The target is an HxlR-family transcriptional regulator, with the sequence: MLKFKGNEYSCSMELTLDIIGGKWKPLIIWHLGKKTMRFSELKKTLPNITQKMLTQQLRALEEDQLVNRFVYTQVPPKVEYSLTERGKTLLPVLSTLCEWAIGYSNSLEDN

The starting binder is a nanobody (both chains are numbered sequentially, without antibody conventions): DVQLQASGGGSVQAGGSLRLSCVASQNLDDFMSLGWYRQVPGSQRERVALIAGEYAEYAGSVEGRFTISRDNAKNSIYLQMNNLKPEDSAVYYCRALDSRIYWGQGTQVTVSS

Here is the predicted structure of the unmutated complex.
Amino acid sequence: MLKFKGNEYSCSMELTLDIIGGKWKPLIIWHLGKKTMRFSELKKTLPNITQKMLTQQLRALEEDQLVNRFVYTQVPPKVEYSLTERGKTLLPVLSTLCEWAIGYSNSLEDN
Amino acid sequence: DVQLQASGGGSVQAGGSLRLSCVASQNLDDFMSLGWYRQVPGSQRERVALIAGEYAEYAGSVEGRFTISRDNAKNSIYLQMNNLKPEDSAVYYCRALDSRIYWGQGTQVTVSS
Repeated sequence: MLKFKGNEYSCSMELTLDIIGGKWKPLIIWHLGKKTMRFSELKKTLPNITQKMLTQQLRALEEDQLVNRFVYTQVPPKVEYSLTERGKTLLPVLSTLCEWAIGYSNSLEDN
Repeated sequence: DVQLQASGGGSVQAGGSLRLSCVASQNLDDFMSLGWYRQVPGSQRERVALIAGEYAEYAGSVEGRFTISRDNAKNSIYLQMNNLKPEDSAVYYCRALDSRIYWGQGTQVTVSS
């Protein structure tokens, strides 16, 4: 029985989905793996995400210590997002998922 | 289409070093990840090292001996292989990943005891 943030998990995949599940969190992690981005830059890489949804996703990732939010003390304030060292450990995992998806898609086209 | 050219293979005695290079036909930031794989006859390709952005990960059998690196200005990745062992003998392939998987041509590494 895994415990995380006051919840109990009988399956580690369930914990995985609570942390990085859904359409947006893996994509956010992937894009931030390439470079540090401002909110507007990240939103452009995620077609059809609303501003409210992106804000919620980034807050959740920050709370789980996967994403840094850095506020520059200047006028006007500049806010940037990047992966934490913990967040970077997900990049090889996401690469493996992409490899699987490409292989799966190719096998269907052969028939 | 993406092209990858691997080079730097050769023969070396155990304990020696080699450096592999792989040049991509486009900017490395276009890929989610790049890596080095190796294959001995009769086996499937196995991942040796992966680099995603600047995050590197290694197979346990090469950790501490091999280092993957990238040079965006040259569209190149490298594999520095130190303290080579006979079991490191294989054909080494570079690989890039985006919406497709791209393989370079192999470069033979032979480590004699």

All structures and effects on binding described here come from computation, not from experiment.

Trial 1 combines D29Y and D98L. Predicted outcome: loss of affinity. In the starting design, which is the first baseline, Asp29 (CDR1) and Asp98 (CDR3) only graze target Lys34 and Ile102, respectively. The mutant cannot be placed reliably on the target, and such marginal contacts do not explain why.

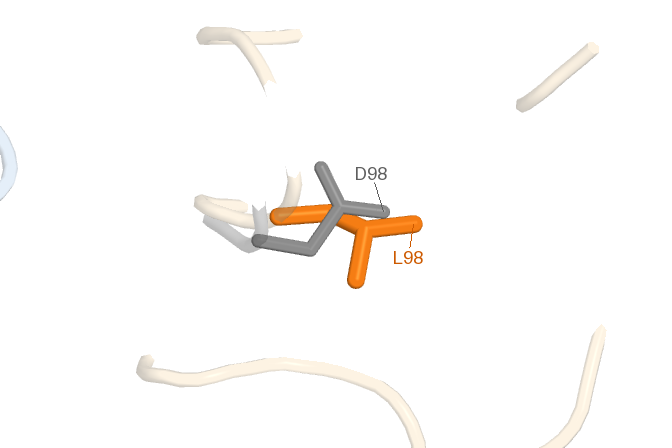
D98L, with no target residue near enough to draw; close-ups show old side chains in gray, new ones in orange and target residues in blue. Dashes in these pictures mark polar contacts in a single prediction; the text counts only contacts that most of the models share.

In trial 2, E57M with L97Y is predicted to reduce affinity sharply. Baseline Glu57 (CDR2) rests on target Pro92, and Leu97 (CDR3) on target Ser95 and Glu99. No dependable binding geometry emerges for the mutant. Tyrosine may be too bulky here, although either mutation could be responsible.

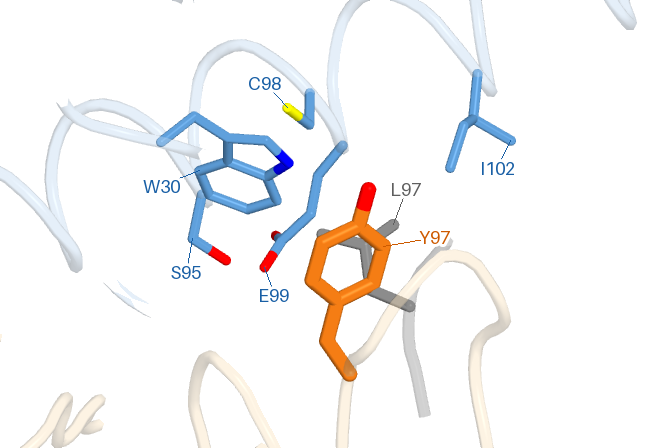
L97Y with target Trp30, Ser95, Cys98, Glu99 and Ile102.

If the binder takes on L50K and A52R (trial 3), its engagement with the target will likely be severely impaired. These CDR2 positions originally lie against target Pro92 and Leu91, respectively. The mutant's orientation is uncertain, but long, charged side chains plausibly suit this nonpolar patch poorly.

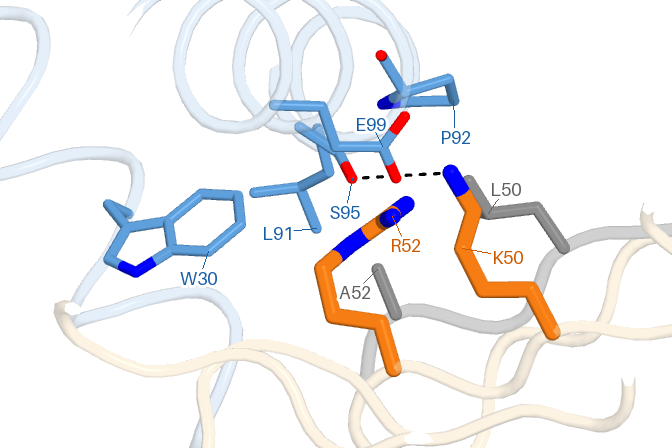
A52R and L50K with target Trp30, Leu91, Pro92, Ser95 and Glu99.

As a result of I101F in trial 4, predicted affinity decreases. Binder Ile101 (CDR3) makes a hydrophobic contact with target Ile102, whereas the phenylalanine variant yields no trustworthy complex. The rigid ring may not fit where the smaller aliphatic side chain does.

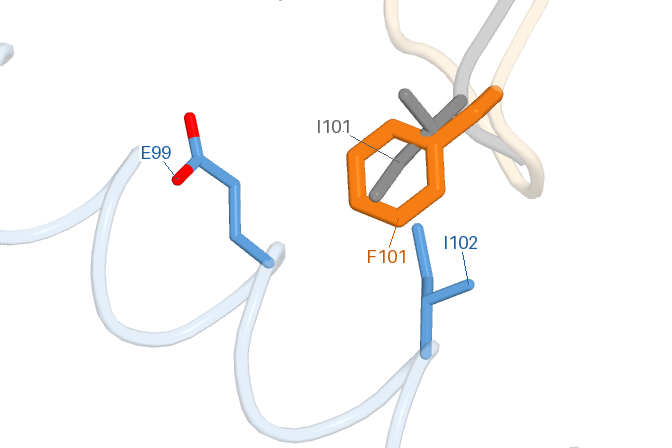
I101F with target Glu99 and Ile102.

Swapping in R95H and R100Q (trial 5) is expected to strengthen binding. In CDR3, His95 hydrogen-bonds to target Glu99 where Arg95 formed a salt bridge, while Gln100, like the arginine before it, only brushes target Ile102. These contacts do not explain the gain, and neither mutation can be credited alone. Both enter the baseline.

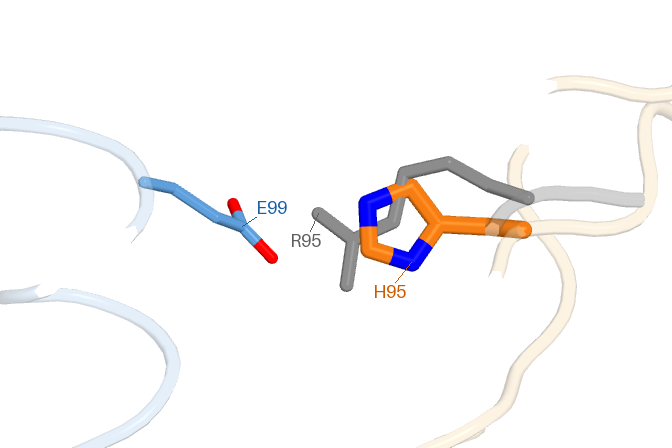
R95H with target Glu99.

Trial 6 pairs L50I with I101F. Predicted outcome: a large loss of affinity. Baseline Leu50 contacts target Pro92, and Ile101 now lies against both Glu99 and Ile102 of the target. As in trial 4, no reliable complex is obtained. Branching at binder position 50 may add to the cost of phenylalanine, although the baseline has also changed.

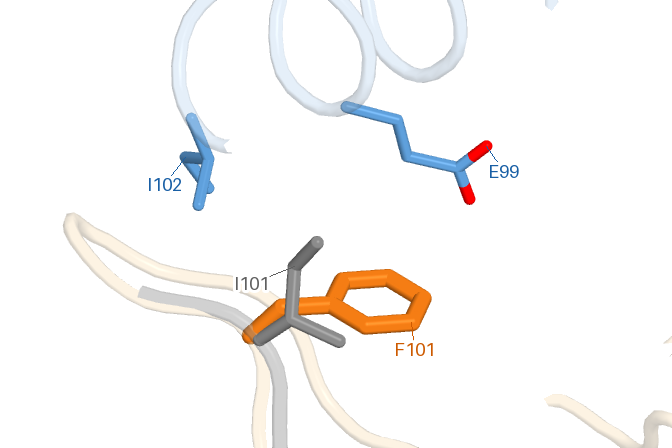
I101F with target Glu99 and Ile102.

The I101E mutation of trial 7 is predicted to be roughly neutral with respect to affinity. Binder Glu101 still meets target Ile102 but brings its negative charge close to target Glu99, against which binder His95 now settles. That added contact may offset the repulsion. The baseline keeps Ile101.

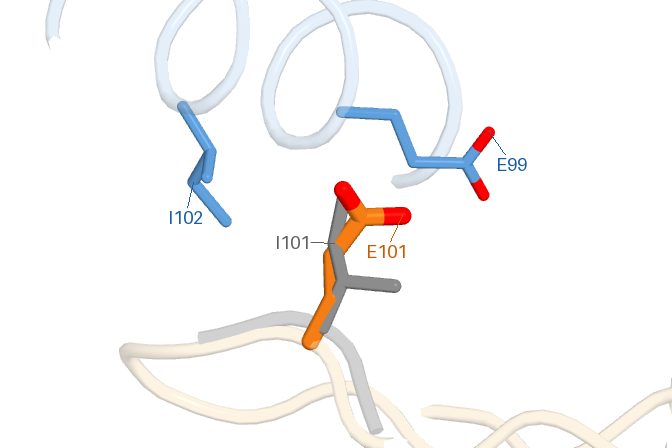
I101E with target Glu99 and Ile102.

If the binder takes on M32W (trial 8), engagement will likely be preserved. Met32 (CDR1) lies against target Trp30 and Leu91. Tryptophan keeps Trp30 but exchanges Leu91 for target His31 and Lys34, and binder His95 again settles against target Glu99. The larger side chain appears to redistribute contact without net benefit, and Met32 stays.

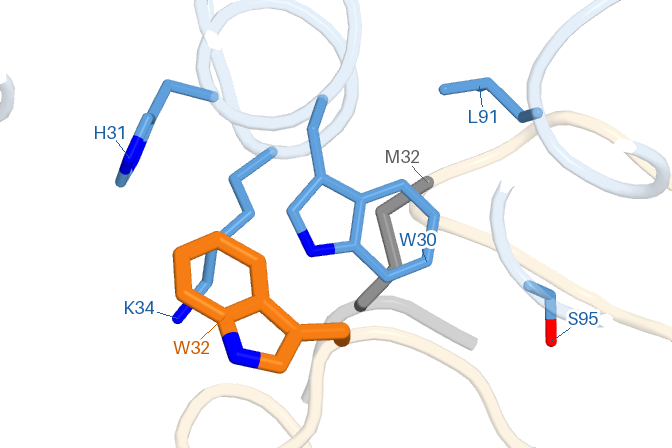
M32W with target Trp30, His31, Lys34, Leu91 and Ser95.

As a result of A52V and E54D in trial 9, predicted affinity increases. In CDR2, Val52 retains alanine's contact with target Leu91, and position 54 has no consistent partner before or after. Binder Leu97 loses contact with target Cys98. Valine may fill the nonpolar site more completely, but its effect is not isolated. Both mutations are carried forward.

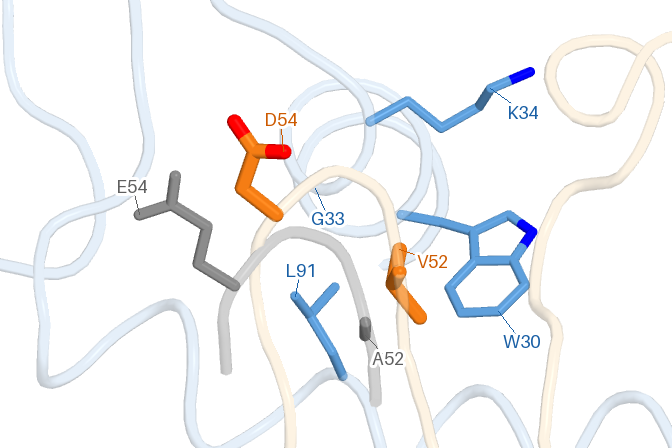
A52V and E54D with target Trp30, Gly33, Lys34 and Leu91.

Swapping in L97I (trial 10) is expected to weaken binding. Binder Leu97 reaches target Trp30 and Glu99, whereas isoleucine keeps only Glu99, and binder Met32 also loses target Lys34. Because the two side chains are isomers, shape probably matters here: branching nearer the backbone may shorten the reach toward Trp30.

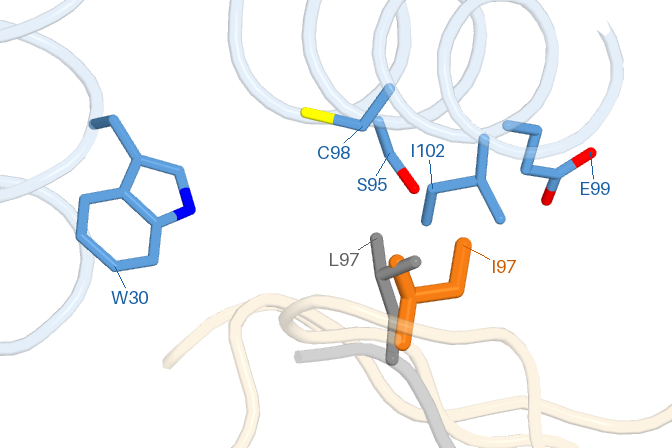
L97I with target Trp30, Ser95, Cys98, Glu99 and Ile102.

Trial 11 combines G53Q and H95R. Predicted outcome: loss of affinity. Gly53 (CDR2) hardly reaches target Gly33 and Lys34; glutamine contacts both and hydrogen-bonds to the Lys34 backbone. Binder Arg95 restores the salt bridge to target Glu99, which His95 only skims in this baseline. However, the binder loses Asp29's backbone hydrogen bond and Met32's contact with target Lys34, along with Leu97's contact with target Trp30. The new polar interactions apparently fail to compensate.

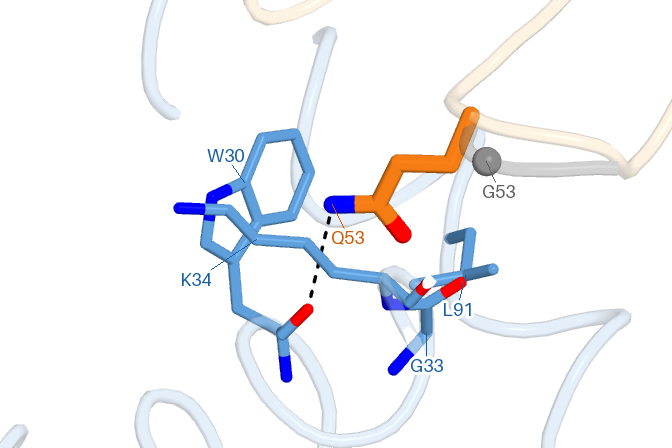
G53Q with target Trp30, Gly33, Lys34 and Leu91.

In trial 12, the G53F mutation is predicted to enhance affinity. Where glycine offered no side chain, phenylalanine covers target Trp30, Gly33, Lys34 and Leu91. Binder Val52 also gains target Trp30, and binder Gln100 hydrogen-bonds to target Asn106. The same Asp29, Met32 and Leu97 contacts disappear as in trial 11, suggesting that burying an aromatic ring on this largely nonpolar surface outweighs their loss. Phe53 joins the baseline.

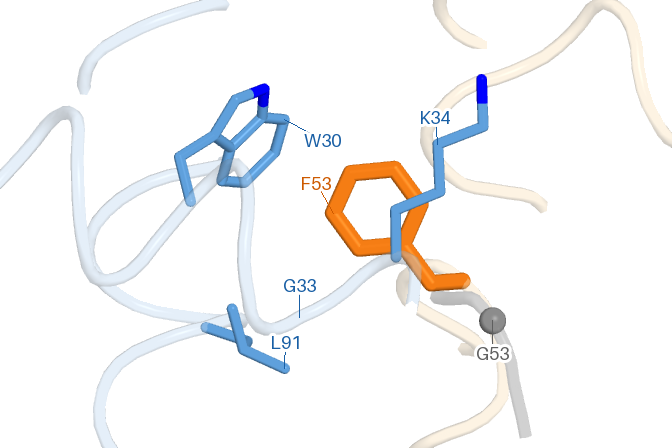
G53F with target Trp30, Gly33, Lys34 and Leu91.

If the binder takes on M32T and F53Q (trial 13), engagement will likely be severely impaired. Binder Thr32 keeps methionine's contact with target Trp30 and adds target Gly33, but Gln53 only skirts target Leu32, Gly33 and Lys88. The hydrogen bond from binder Gln100 to target Asn106 also breaks. Losing the ring's broad contact is a plausible cause, though threonine may contribute.

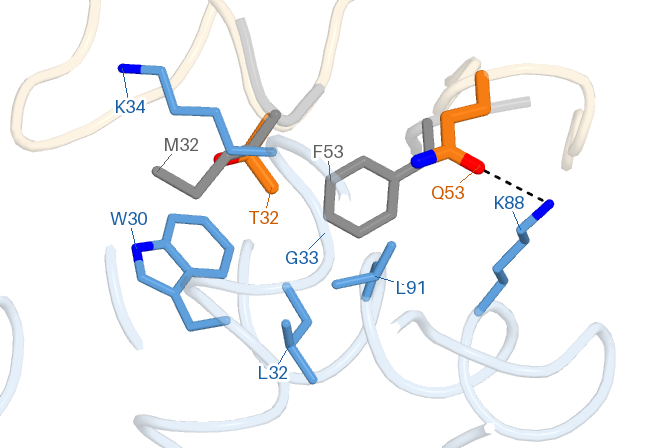
F53Q and M32T, with the old binder overlaid on the new pose, beside target Trp30, Leu32, Gly33, Lys34, Lys88 and Leu91.

As a result of L50M and E57D in trial 14, predicted affinity holds. Both binder positions contact target Pro92 before and after. These conservative changes preserve hydrophobicity and charge, respectively, which may be why they are tolerated. Neither is retained.

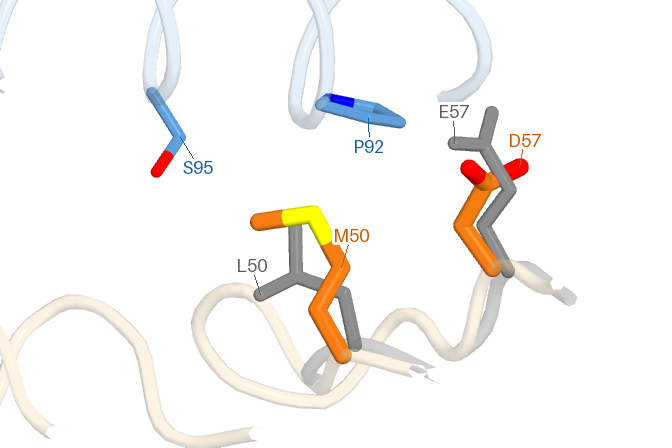
L50M and E57D with target Pro92 and Ser95.

Swapping in S33T (trial 15) is expected to give a stronger binder. Thr33 (CDR1) keeps serine's hydrogen bond to target Ser95. Elsewhere, binder His95 regains its hydrogen bond to target Glu99, while binder Leu50 loses contact with target Pro92. The added methyl group may steady the hydroxyl and adjust the neighboring side chains. Thr33 enters the baseline.

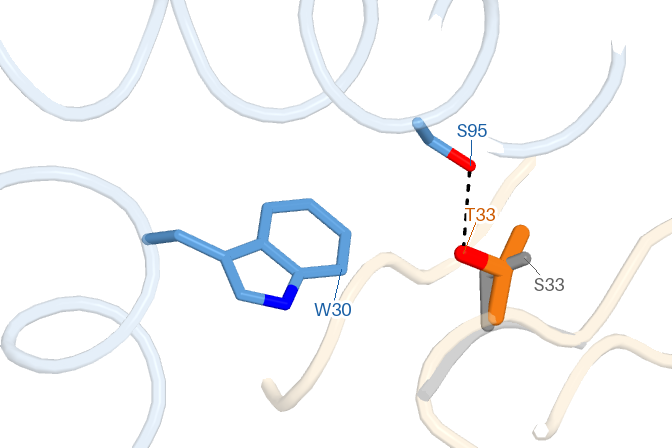
S33T with target Trp30 and Ser95.

Trial 16 pairs F53N with Q100R. Predicted outcome: loss of affinity. Binder Asn53 trades the ring's packing for hydrogen bonds to the backbone of target Gly33 and Lys34. Binder Arg100 gives up the hydrogen bond to target Asn106 and merely grazes target Ile102. Target Lys34 gains backbone hydrogen bonds from binder Asp29 and Phe31 and a contact with Met32, but binder Val52 loses target Trp30, Pro92 and Ser95. Added hydrogen bonds again seem a poor exchange for nonpolar contact.

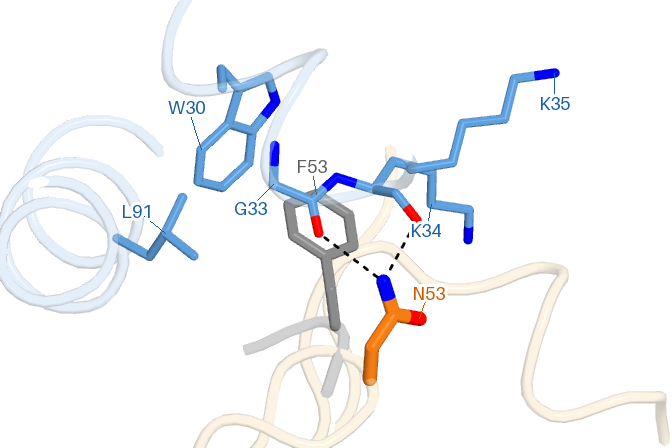
F53N with target Trp30, Gly33, Lys34, Lys35 and Leu91.

In trial 17, V52Y with Q100N is predicted to reduce affinity sharply. Binder Tyr52 keeps valine's contacts with target Leu91, Pro92 and Ser95 but loses Trp30, and neighboring Phe53 loses target Leu91, which suggests crowding. Binder Asn100, shorter than glutamine, makes no hydrogen bond to target Asn106 and only brushes Ile102. Binder Leu97 also shifts from target Ile102 to Ser95. The two mutations' contributions cannot be separated.

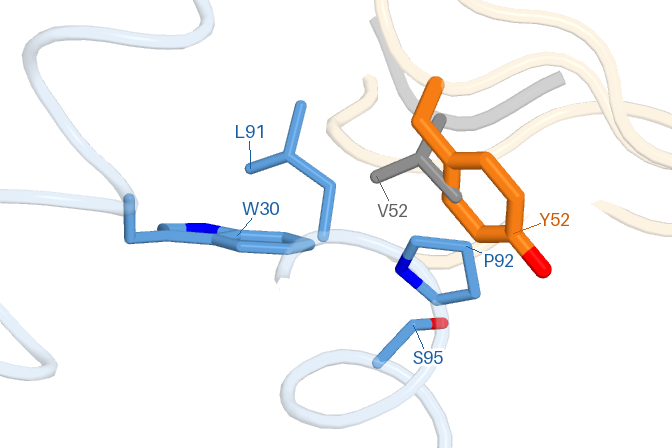
V52Y with target Trp30, Leu91, Pro92 and Ser95.

The best design overall is that of trial 15, carrying S33T, A52V, G53F, E54D, R95H and R100Q. Its interface is modelled with confidence, and it is predicted to bind far better than the starting nanobody.

Final sequence: DVQLQASGGGSVQAGGSLRLSCVASQNLDDFMTLGWYRQVPGSQRERVALIVFDYAEYAGSVEGRFTISRDNAKNSIYLQMNNLKPEDSAVYYCHALDSQIYWGQGTQVTVSS

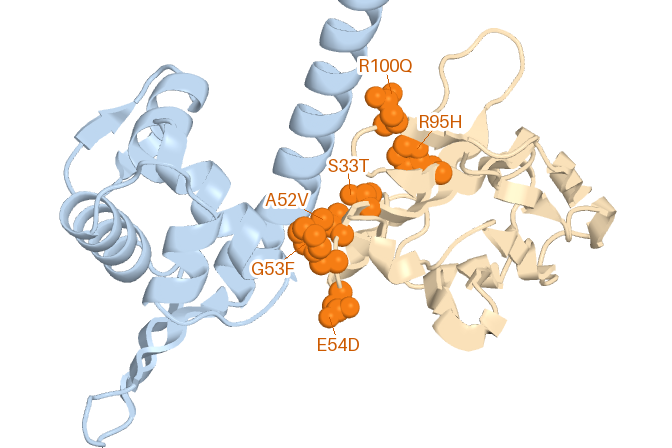
The final complex, with the target in pale blue, the binder in pale orange and side chains that differ from the start as orange spheres.

On this helical target surface, the predictions favor a binder that covers the nonpolar patch around Trp30, Leu91 and Pro92. An aromatic ring at binder position 53 has the clearest support, beside a compact hydrophobic residue such as valine at 52. Binder Met32 adds contact with target Trp30, Tyr55 with target Lys88, Thr89 and Pro92, and Glu57 with target Pro92. Aliphatic Leu97 and Ile101 of the binder cover target Glu99 and Ile102, although position 101 also tolerates glutamate. Around these contacts, the favored design hydrogen-bonds from Thr33 to target Ser95, framework Arg47 to target Thr96, His95 to target Glu99 and Gln100 to target Asn106.

The predictions disfavor isoleucine at binder position 97 and phenylalanine at 101. On the less direct evidence of paired mutations, they also argue against polar replacements for Phe53, bulky residues at 52 and 97, positive charges at 50 and 52, and replacing Gln100 with arginine or asparagine. Throughout, they tend to favor well-fitted packing over extra polar interactions gained at its expense.